# Swapping side chains on a minibinder against an HPP family protein

The surface our binder covered was mostly helical: a stretch of leucine, methionine and phenylalanine side chains, with polar and charged residues around its rim. It belonged to an HPP family protein from Alteromonadaceae, and the binder, a 76-residue miniprotein, met it with its second and third helices.

Here is the target: MYTATDLMTTELNALSLKASIFDAIQLSKDNNIRNIPVVDDQGHLLGVISQKSLFNKTMHMLALYGTEYSVKLEQETSVKEVLETDYLTAQESTSLDDIIPLFKGNNHGCLPVIDADNKLKGFITSGNFVDFCERLLLNNQLITSPAV

And here is the starting binder: HKLGPEEQREKNRALVAEFERDLQEFLKNGTPEQKQDAQENIDFLKRQAPYIPASQMKGILKRAFYLFKILKGNNQ

Modelled complex:
């Protein structure tokens, strides 16, 4: 039986609530990631930042306050202002059969994986499903090798 | 030295039109999703343009292009 631990990414680029919108923009740029988990000092999941929320917030600040002041605001505004909390989660033991409807129900293109104490353990995206399917196909060898 | 309200709006419309052309050129080989995201950004800026001082508009558009490139675009 496959579980969340068979799908999830464990190398996480998480931020804390001490992080600014500027820090989130930089992390997204430097790592080319679309969704950033936010955790407290003990690793508990507080929420997720999407590129869409981040873009929309920065554009509204820019239009309202102009370039100079909006850049200052990006550095001074907590990621709490763009934190999304209306997401579903899985646990490490959650079966693949249960993960699929949770992932489809999230509308964020991501599914955080937490433990019983709400500590962030992993993250599942569409790429993880693709990678998992690739591993299954290689292990199952449904086609003989010369016909690739 | 200060433009009247009508002159500011006309200047802002011209600047947004230039921005639209530049962004479309940047994305000429972009994905349909990138092109849709760009159009939403352009439409938002068109809605805000009447309320933005003309003296700030060019800087705002430059920053908007930068943010689009790093948050929404993977294409140069």
């Amino acid at each position: 039986m496959y579980t969340a631990t068979d799908l999830m990414t464990t190398e996480l680029n998480a931020l804390s609530l001490k992080a600014s919108i500027f820090d989130a923009i930089q992390l997204s740029k430097d790592n080319n990631i679309r969704n950033i988990p936010v955790v407290d000092d003990q690793g508990h999941l507080l929420g997720v930042i999407s590129q869409k929320s981040l873009f929309n917030k920065t554009m509204h600040m820019l239009a309202l306050y102009g370039t100079e002041y909006s850049v200052k605001l990006e550095q001074e505004t907590s990621v709490k202002e763009v934190l999304e909390t209306d997401y579903l989660t899985a646990q490490e033991s959650t079966s693949l059969d249960d993960i699929i409807p949770l992932f489809k129900g999230n509308n964020h293109g991501c599914l955080p994986v937490i433990d019983a104490d709400n500590k962030l353990k992993g993250f599942i995206t569409s790429g993880n499903f693709v990678d998992f399917c690739e591993r299954l196909l290689l292990n199952n060898q449904l086609i003989t090798s010369p016909a690739v | 030295h200060k433009l009247g309200p009508e002159e500011q709006r006309e200047k802002n419309r011209a600047l947004v039109a230039e921005f639209e052309r530049d962004l479309q050129e940047f994305l000429k080989n972009g994905t349909p999703e990138q092109k849709q995201d760009a159009q939403e950004n352009i439409d938002f800026l068109k809605r805000q343009a009447p309320y933005i001082p003309a003296s700030q508009m060019k800087g705002i558009l430059k920053r908007a292009f930068y943010l689009f490139k790093i948050l929404k675009g993977n294409n140069q």

All structures and binding changes were computed predictions, not measurements. Each trial was built on the best design so far, which I'll call the parent, and was compared with it.

## Trial 1: R63->L and L67->Y

Let's begin on the binder's third helix. R63 lay against target L62 and V71 and formed a salt bridge with target E74, while L67 grazed target I25, F55, T58, L62 and E74. As a result of the swaps, predicted affinity fell sharply.

No reliable pose emerged. Leucine cannot keep the salt bridge, and tyrosine may have been too bulky, but either could have been responsible.

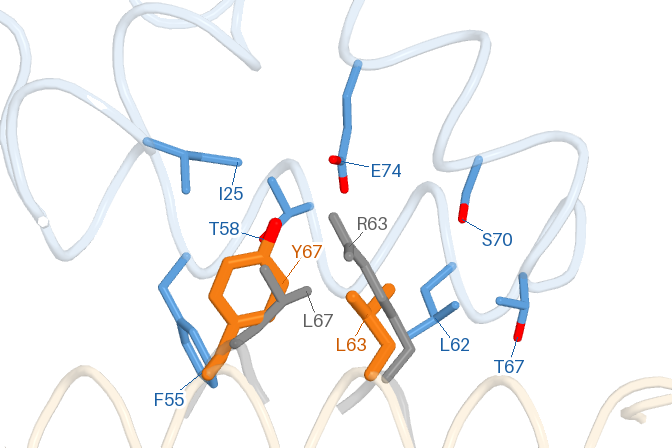
R63->L and L67->Y laid onto the parent's pose near target F55, L62 and E74, with old side chains gray, new ones orange and target residues blue. Each close-up shows one of several predicted models, with close polar atoms joined by dashes; only those that persist from model to model count as bonds in the text.

## Trial 2: I52->G

Binder I52 sat in a loop, just brushing target A63. Glycine there was predicted to disfavor binding.

The complex had no dependable arrangement. So faint a contact hardly explains that; perhaps glycine loosened the loop between the two binding helices.

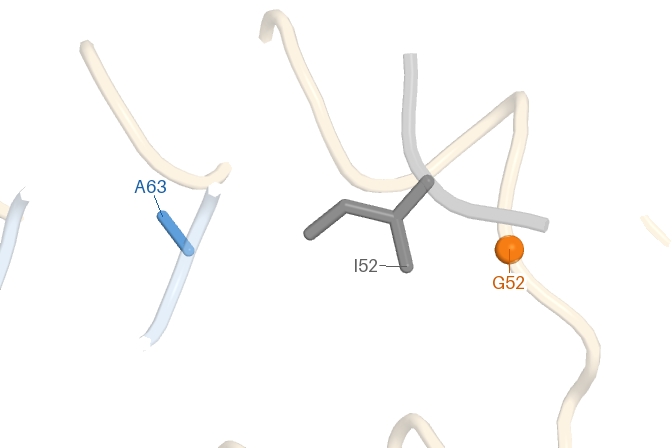
I52->G beside target A63.

## Trial 3: L45->Y and Q48->L

On the second helix, binder L45 rested against target M59, and Q48 lightly met target A63. Relative to the parent, these swaps left the predicted association about the same.

Y45 only skimmed target M59 and L62, and L48 stayed marginal. Binder A64 lost target M59, while binder E33 and Q76 picked up polar contacts with target R34. The gains and losses may have cancelled, and the parent stayed.

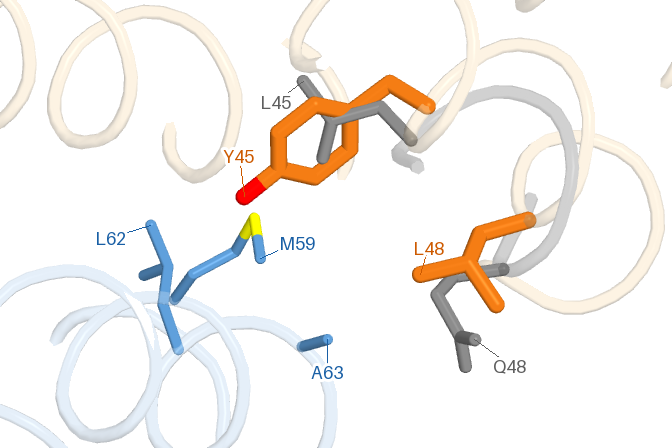
L45->Y and Q48->L with target M59, L62 and A63.

## Trial 4: L67->V and I70->E

Here binder L67, with its several light contacts, changed along with I70, which leaned on target K29. With both swaps, the modelled association seemed to deteriorate badly.

The binder's placement became uncertain. You might expect glutamate to suit a lysine, but isoleucine may have been covering the lysine's nonpolar stem. The shorter valine could also have contributed.

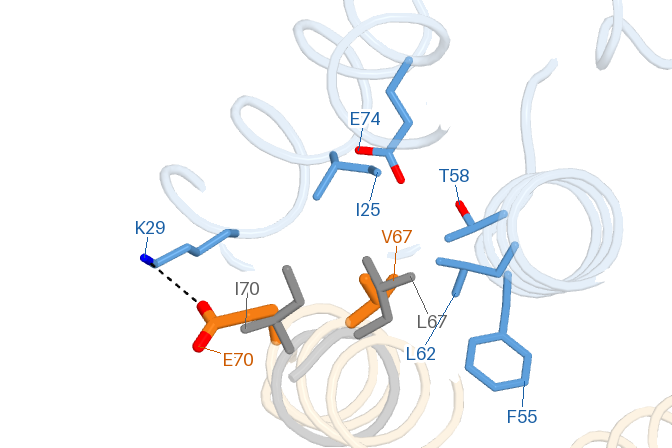
L67->V and I70->E with target I25, K29 and F55.

## Trial 5: G59->V

Binder G59 made a backbone hydrogen bond to target T67. Incorporating valine reduced predicted affinity.

No trustworthy pose remained. Glycine lets a backbone come very close to its partner, and a branched side chain probably obstructed that approach.

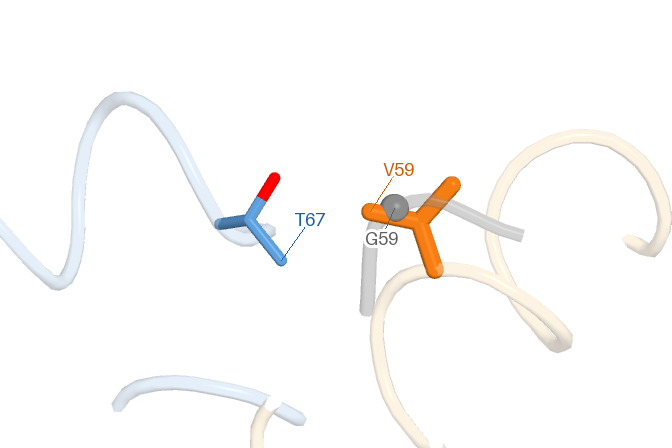
G59->V next to target T67.

## Trial 6: I60->Y and L67->V

Binder I60 touched target L62 and G66, and its backbone hydrogen-bonded to target T67; L67 had only its glancing contacts. This pair was binding-neutral in the prediction, so the parent stayed.

The pose shifted. Y60 lay against target M59, L62 and A63 and hydrogen-bonded to the M59 backbone, while V67 met target F55. Binder G59 lost its bond to target T67, and binder D37 gained a salt bridge with target R34. Valine was thus tolerable in this setting, which casts some suspicion on I70->E in trial 4.

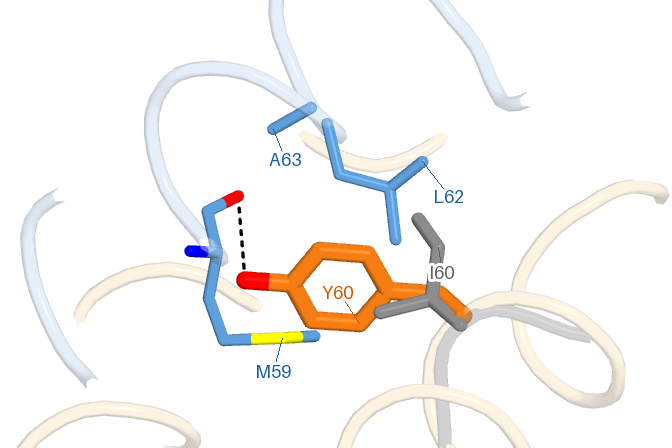
I60->Y with target M59, L62 and A63, the old binder laid onto the new pose.

## Trial 7: L67->K and L71->I

Binder L67 changed again, now with L71, which contacted target L54 and F55 and made a backbone hydrogen bond to target Q51. As a result, computed affinity dropped steeply.

The prediction settled on no convincing pose. Lysine brought a charge into largely nonpolar surroundings, a plausible cost, though this trial alone could not separate the swaps.

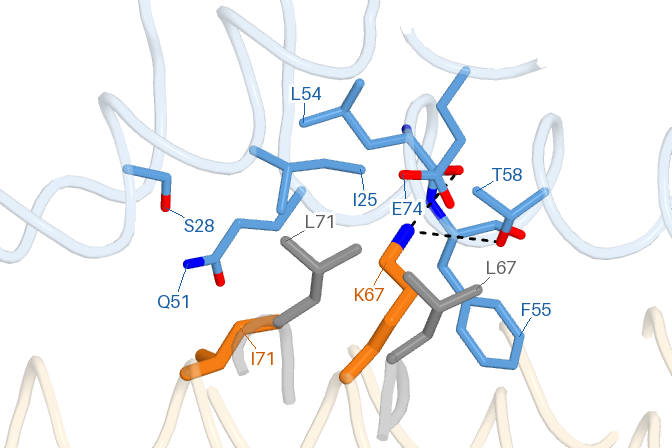
L67->K and L71->I among target I25, Q51, L54, F55 and E74.

## Trial 8: I60->L and N74->Q

Binder I60 sat against target L62, G66 and T67, and N74, in the binder's tail, brushed target N32. Together these swaps were predicted to disfavor binding.

Both were chemically conservative, yet the docking became unreliable. The contacts offered no clear explanation.

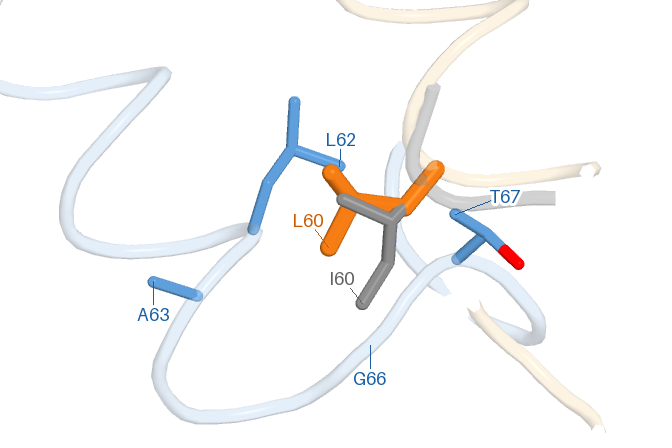
I60->L with target L62, A63, G66 and T67.

## Trial 9: E33->K and F68->L

Binder E33 was in faint contact with target R34, and binder F68 lay against target F55. Relative to the parent, the swaps weakened the predicted association.

There was no firm pose to inspect. Lysine may have been repelled by the arginine, or leucine may have covered the target's ring less well than phenylalanine did.

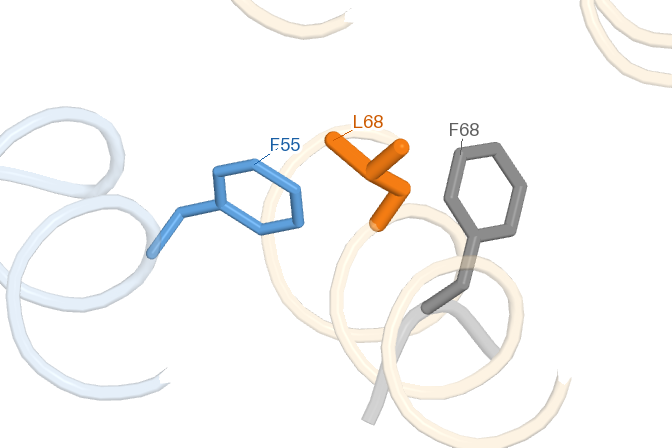
F68->L beside target F55.

## Trial 10: L71->I

This time binder L71, the neighbor of target Q51, L54 and F55, changed alone. With isoleucine, the modelled association seemed to improve greatly, and this design became the parent.

I71 nestled against target Q51 and F55. Binder K72 lost target F55, but binder E40 gained a salt bridge with target K52, and binder N41 and N74 hydrogen-bonded to target N56 and S28, respectively. Moving the side chain's branch nearer the backbone may have seated the helix better. It also made L67->K the likely culprit in trial 7.

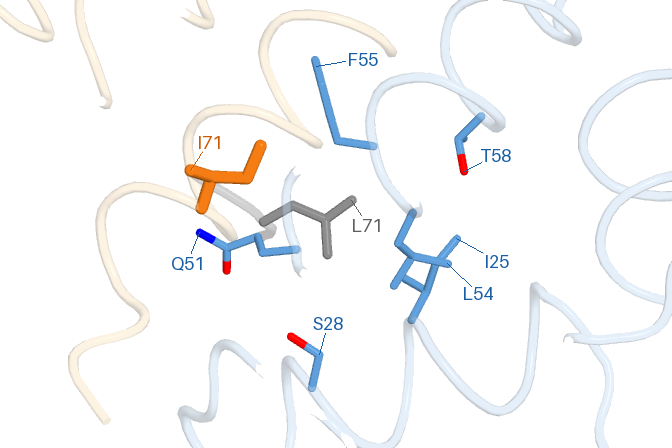
L71->I with target Q51, L54 and F55.

## Trial 11: R63->G

In the new parent, binder R63 still contacted target L62 and V71 and paired with target E74. Incorporating glycine greatly reduced predicted affinity.

No credible pose survived. Glycine removed both the charge and the long nonpolar stem, and it may have destabilized the helix too.

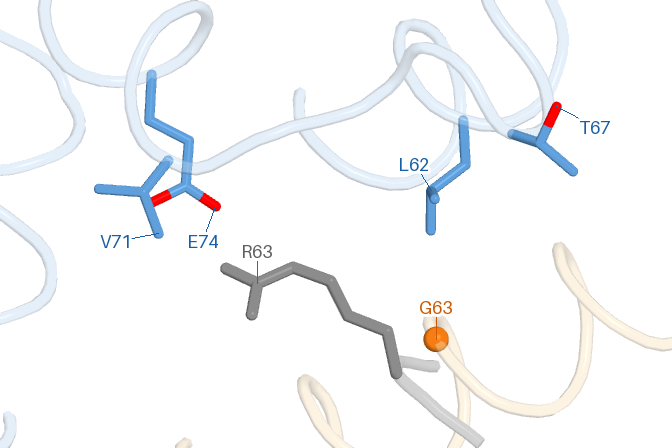
R63->G with target L62, T67, V71 and E74.

## Trial 12: I42->L and L45->W

Binder I42 had no consistent target contact, and L45 rested on target M59. The pair was a predicted gain for binding, and both swaps passed into the new parent.

W45 spread across target M59, L62 and A63, while L42 still had no steady partner. Binder F44 gained target M59, L67 gained target I25, and I71 made a backbone bond to target Q51, although polar links to target K52 and N56 disappeared. The broad tryptophan ring probably covered this patch better than leucine or tyrosine had, but it was never tested alone.

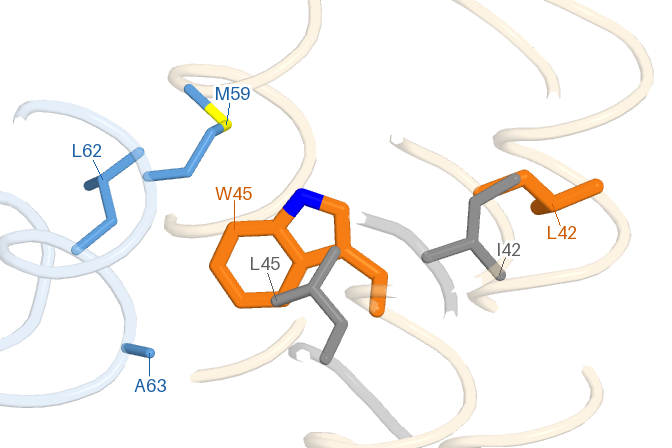
L45->W and I42->L with target M59, L62 and A63.

## Trial 13: I60->M and A64->E

Binder I60 touched target G66 and bonded through its backbone to target T67, while little A64 faced target M59. As a result of these swaps, predicted affinity decreased drastically.

The pose was left unresolved. Glutamate put bulk and charge against a nonpolar methionine, my main suspect, though I60->M may have shared the blame.

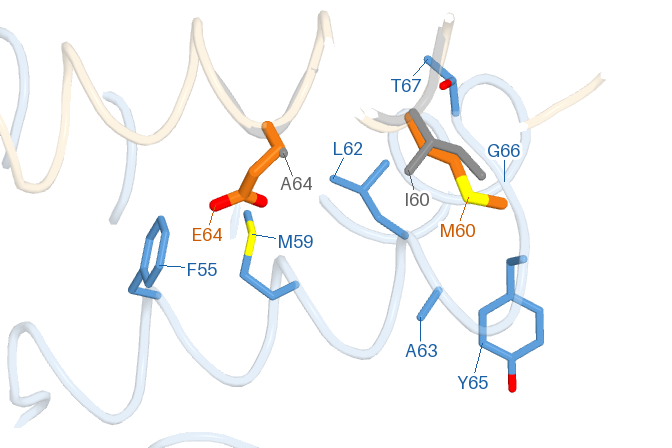
I60->M and A64->E laid onto the parent's pose near target M59, G66 and T67.

## Trial 14: R63->V and N75->P

Binder R63 now lay along target L62, T67 and V71, still paired with target E74, and binder N75 grazed target N32. These swaps disfavored binding in the prediction.

V63 touched target L62 and Y69 but had no salt bridge, and P75 made no lasting contact. Binder G59 and I60 both lost their backbone bonds to target T67. New contacts, including binder E40 with target K52, apparently did not compensate.

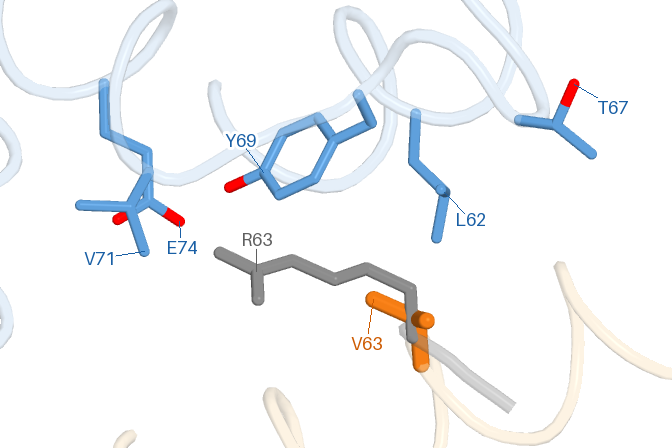
R63->V with target L62, T67, Y69, V71 and E74.

## Trial 15: R63->W and A64->L

Next came two neighbors: binder R63, the partner of target E74, and A64, up against target M59. Relative to the parent, the swaps severely weakened the predicted association.

The binder found no secure placement. Tryptophan gave up the salt bridge, and leucine probably crowded the methionine; either might have been enough.

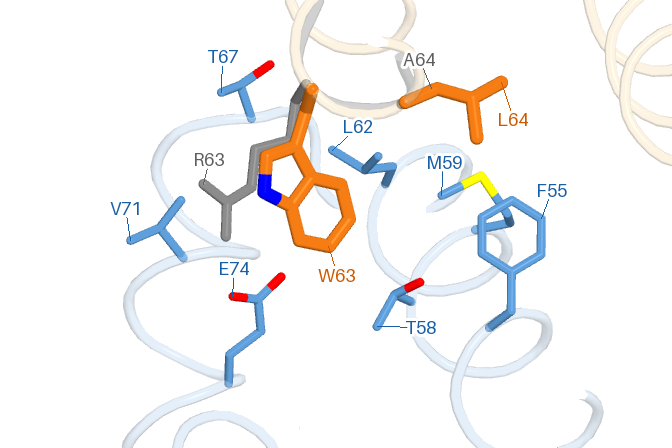
R63->W and A64->L laid onto the parent's pose near target M59, L62 and E74.

## Trial 16: D37->N and F68->V

Binder D37 only just reached target Q51, and F68 lay on target F55. With these swaps, the modelled association seemed to deteriorate.

N37 touched target K52 and hydrogen-bonded to target N56, and V68 still met target F55. But binder F44 lost target M59, G59 lost its bond to target T67, and L67 lost target T58. As in trial 9, a smaller residue at 68 may have supported the interface less well, though neither trial isolated it.

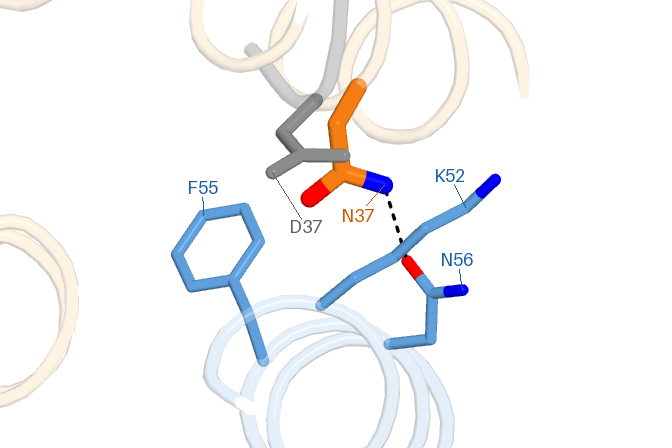
D37->N with target K52, F55 and N56, the old binder laid onto the new pose.

## Trial 17: A64->M

Binder A64, facing target M59, now changed by itself. Incorporating methionine cut predicted affinity heavily.

M64 reached target F55, M59 and L62, but binder L67 lost target T58 and M59. Notice that a side chain can gain contacts at its neighbor's expense. The extra bulk probably wedged the surfaces apart, which would also fit the glutamate and leucine results here.

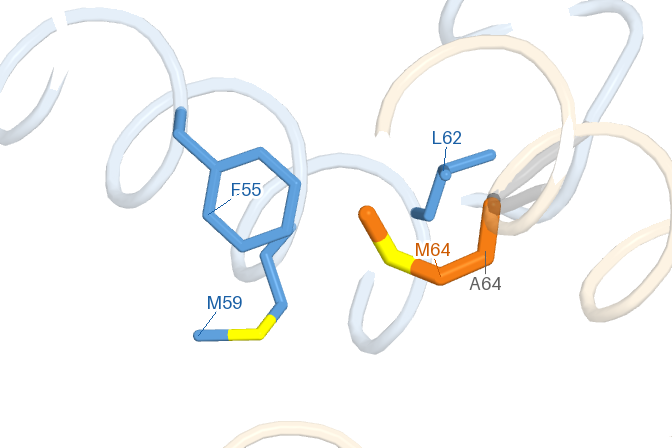
A64->M with target F55, M59 and L62.

## Trial 18: G59->L and I60->L

Binder G59 and I60 both made backbone hydrogen bonds to target T67, and I60 also touched target G66. The two leucines were a large predicted loss for binding.

Both bonds vanished. L59 merely brushed target T67, L60 lay against target L62 and G66, and binder R63 lost target V71. As with valine, a side chain at 59 may have held the backbone away, though I60->L could have contributed.

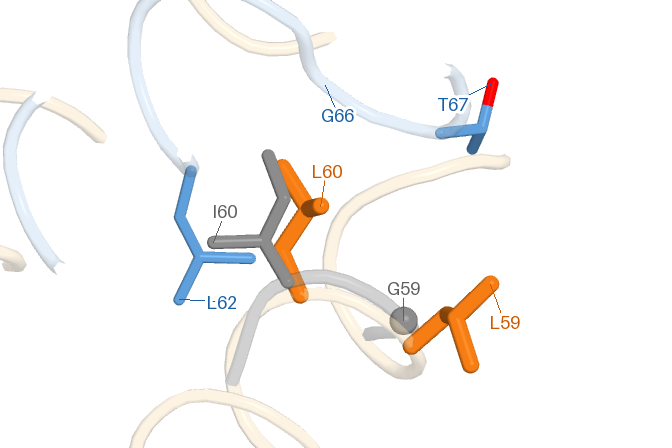
G59->L and I60->L with target L62, G66 and T67.

## Trial 19: N75->H

Binder N75, out in the tail, lightly touched target N32. After the swap to histidine, predicted affinity held, and the parent stayed.

H75 made a backbone hydrogen bond to target N32. At the exposed edge, such a bond was probably worth little.

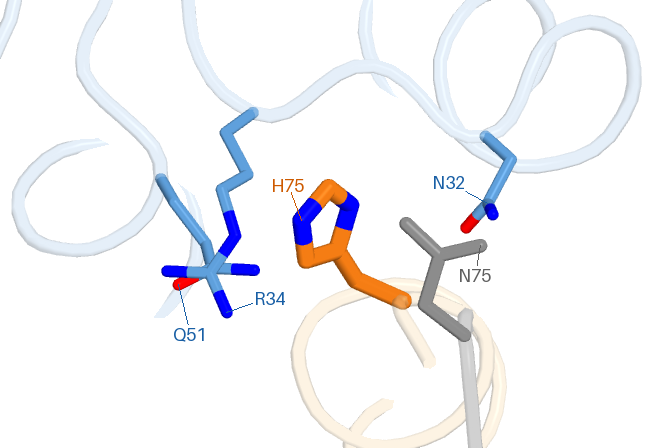
N75->H with target N32, R34 and Q51.

## What this target wants from a binder

The best design came from trial 12 and carried I42->L, L45->W and L71->I. It was predicted to bind far better than the start, with a confidently modelled interface.

Here is its sequence: HKLGPEEQREKNRALVAEFERDLQEFLKNGTPEQKQDAQENLDFWKRQAPYIPASQMKGILKRAFYLFKIIKGNNQ

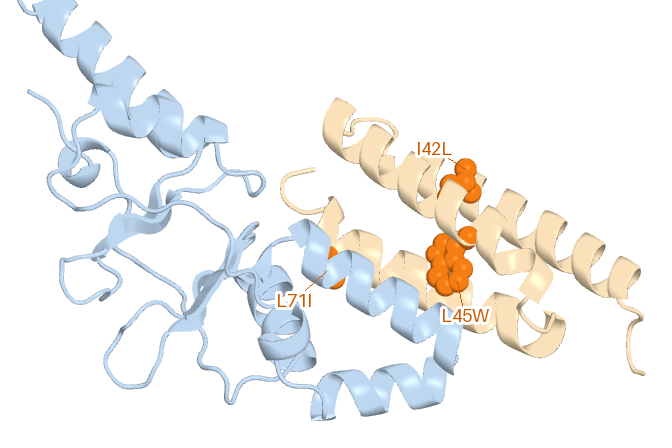
The whole final complex, with the target pale blue, the binder pale orange and the side chains that differ from the start as orange spheres.

So what did the predictions favor? Above all, close nonpolar cover of the target helix running from Q51 to A63. Binder F44 and W45 covered the area around target M59 and A63, while binder F68 and I71 met target F55. Isoleucine at 71 was the one gain traced to a single swap.

They also favored small residues where the chains came closest: glycine at binder 59, bonded through its backbone to target T67, and alanine at 64, against target M59. Arginine at binder 63 supplied both a nonpolar stem and a salt bridge to target E74, and no design that replaced it did as well.

The things to avoid, going by these predictions, were bulk at binder 59 or 64, loss of that arginine and glycine in the loop at 52. Paired swaps argued more tentatively against charge at 67 or 70 and a smaller side chain at 68. Extra polar contacts at the rim were not enough by themselves to improve predicted binding.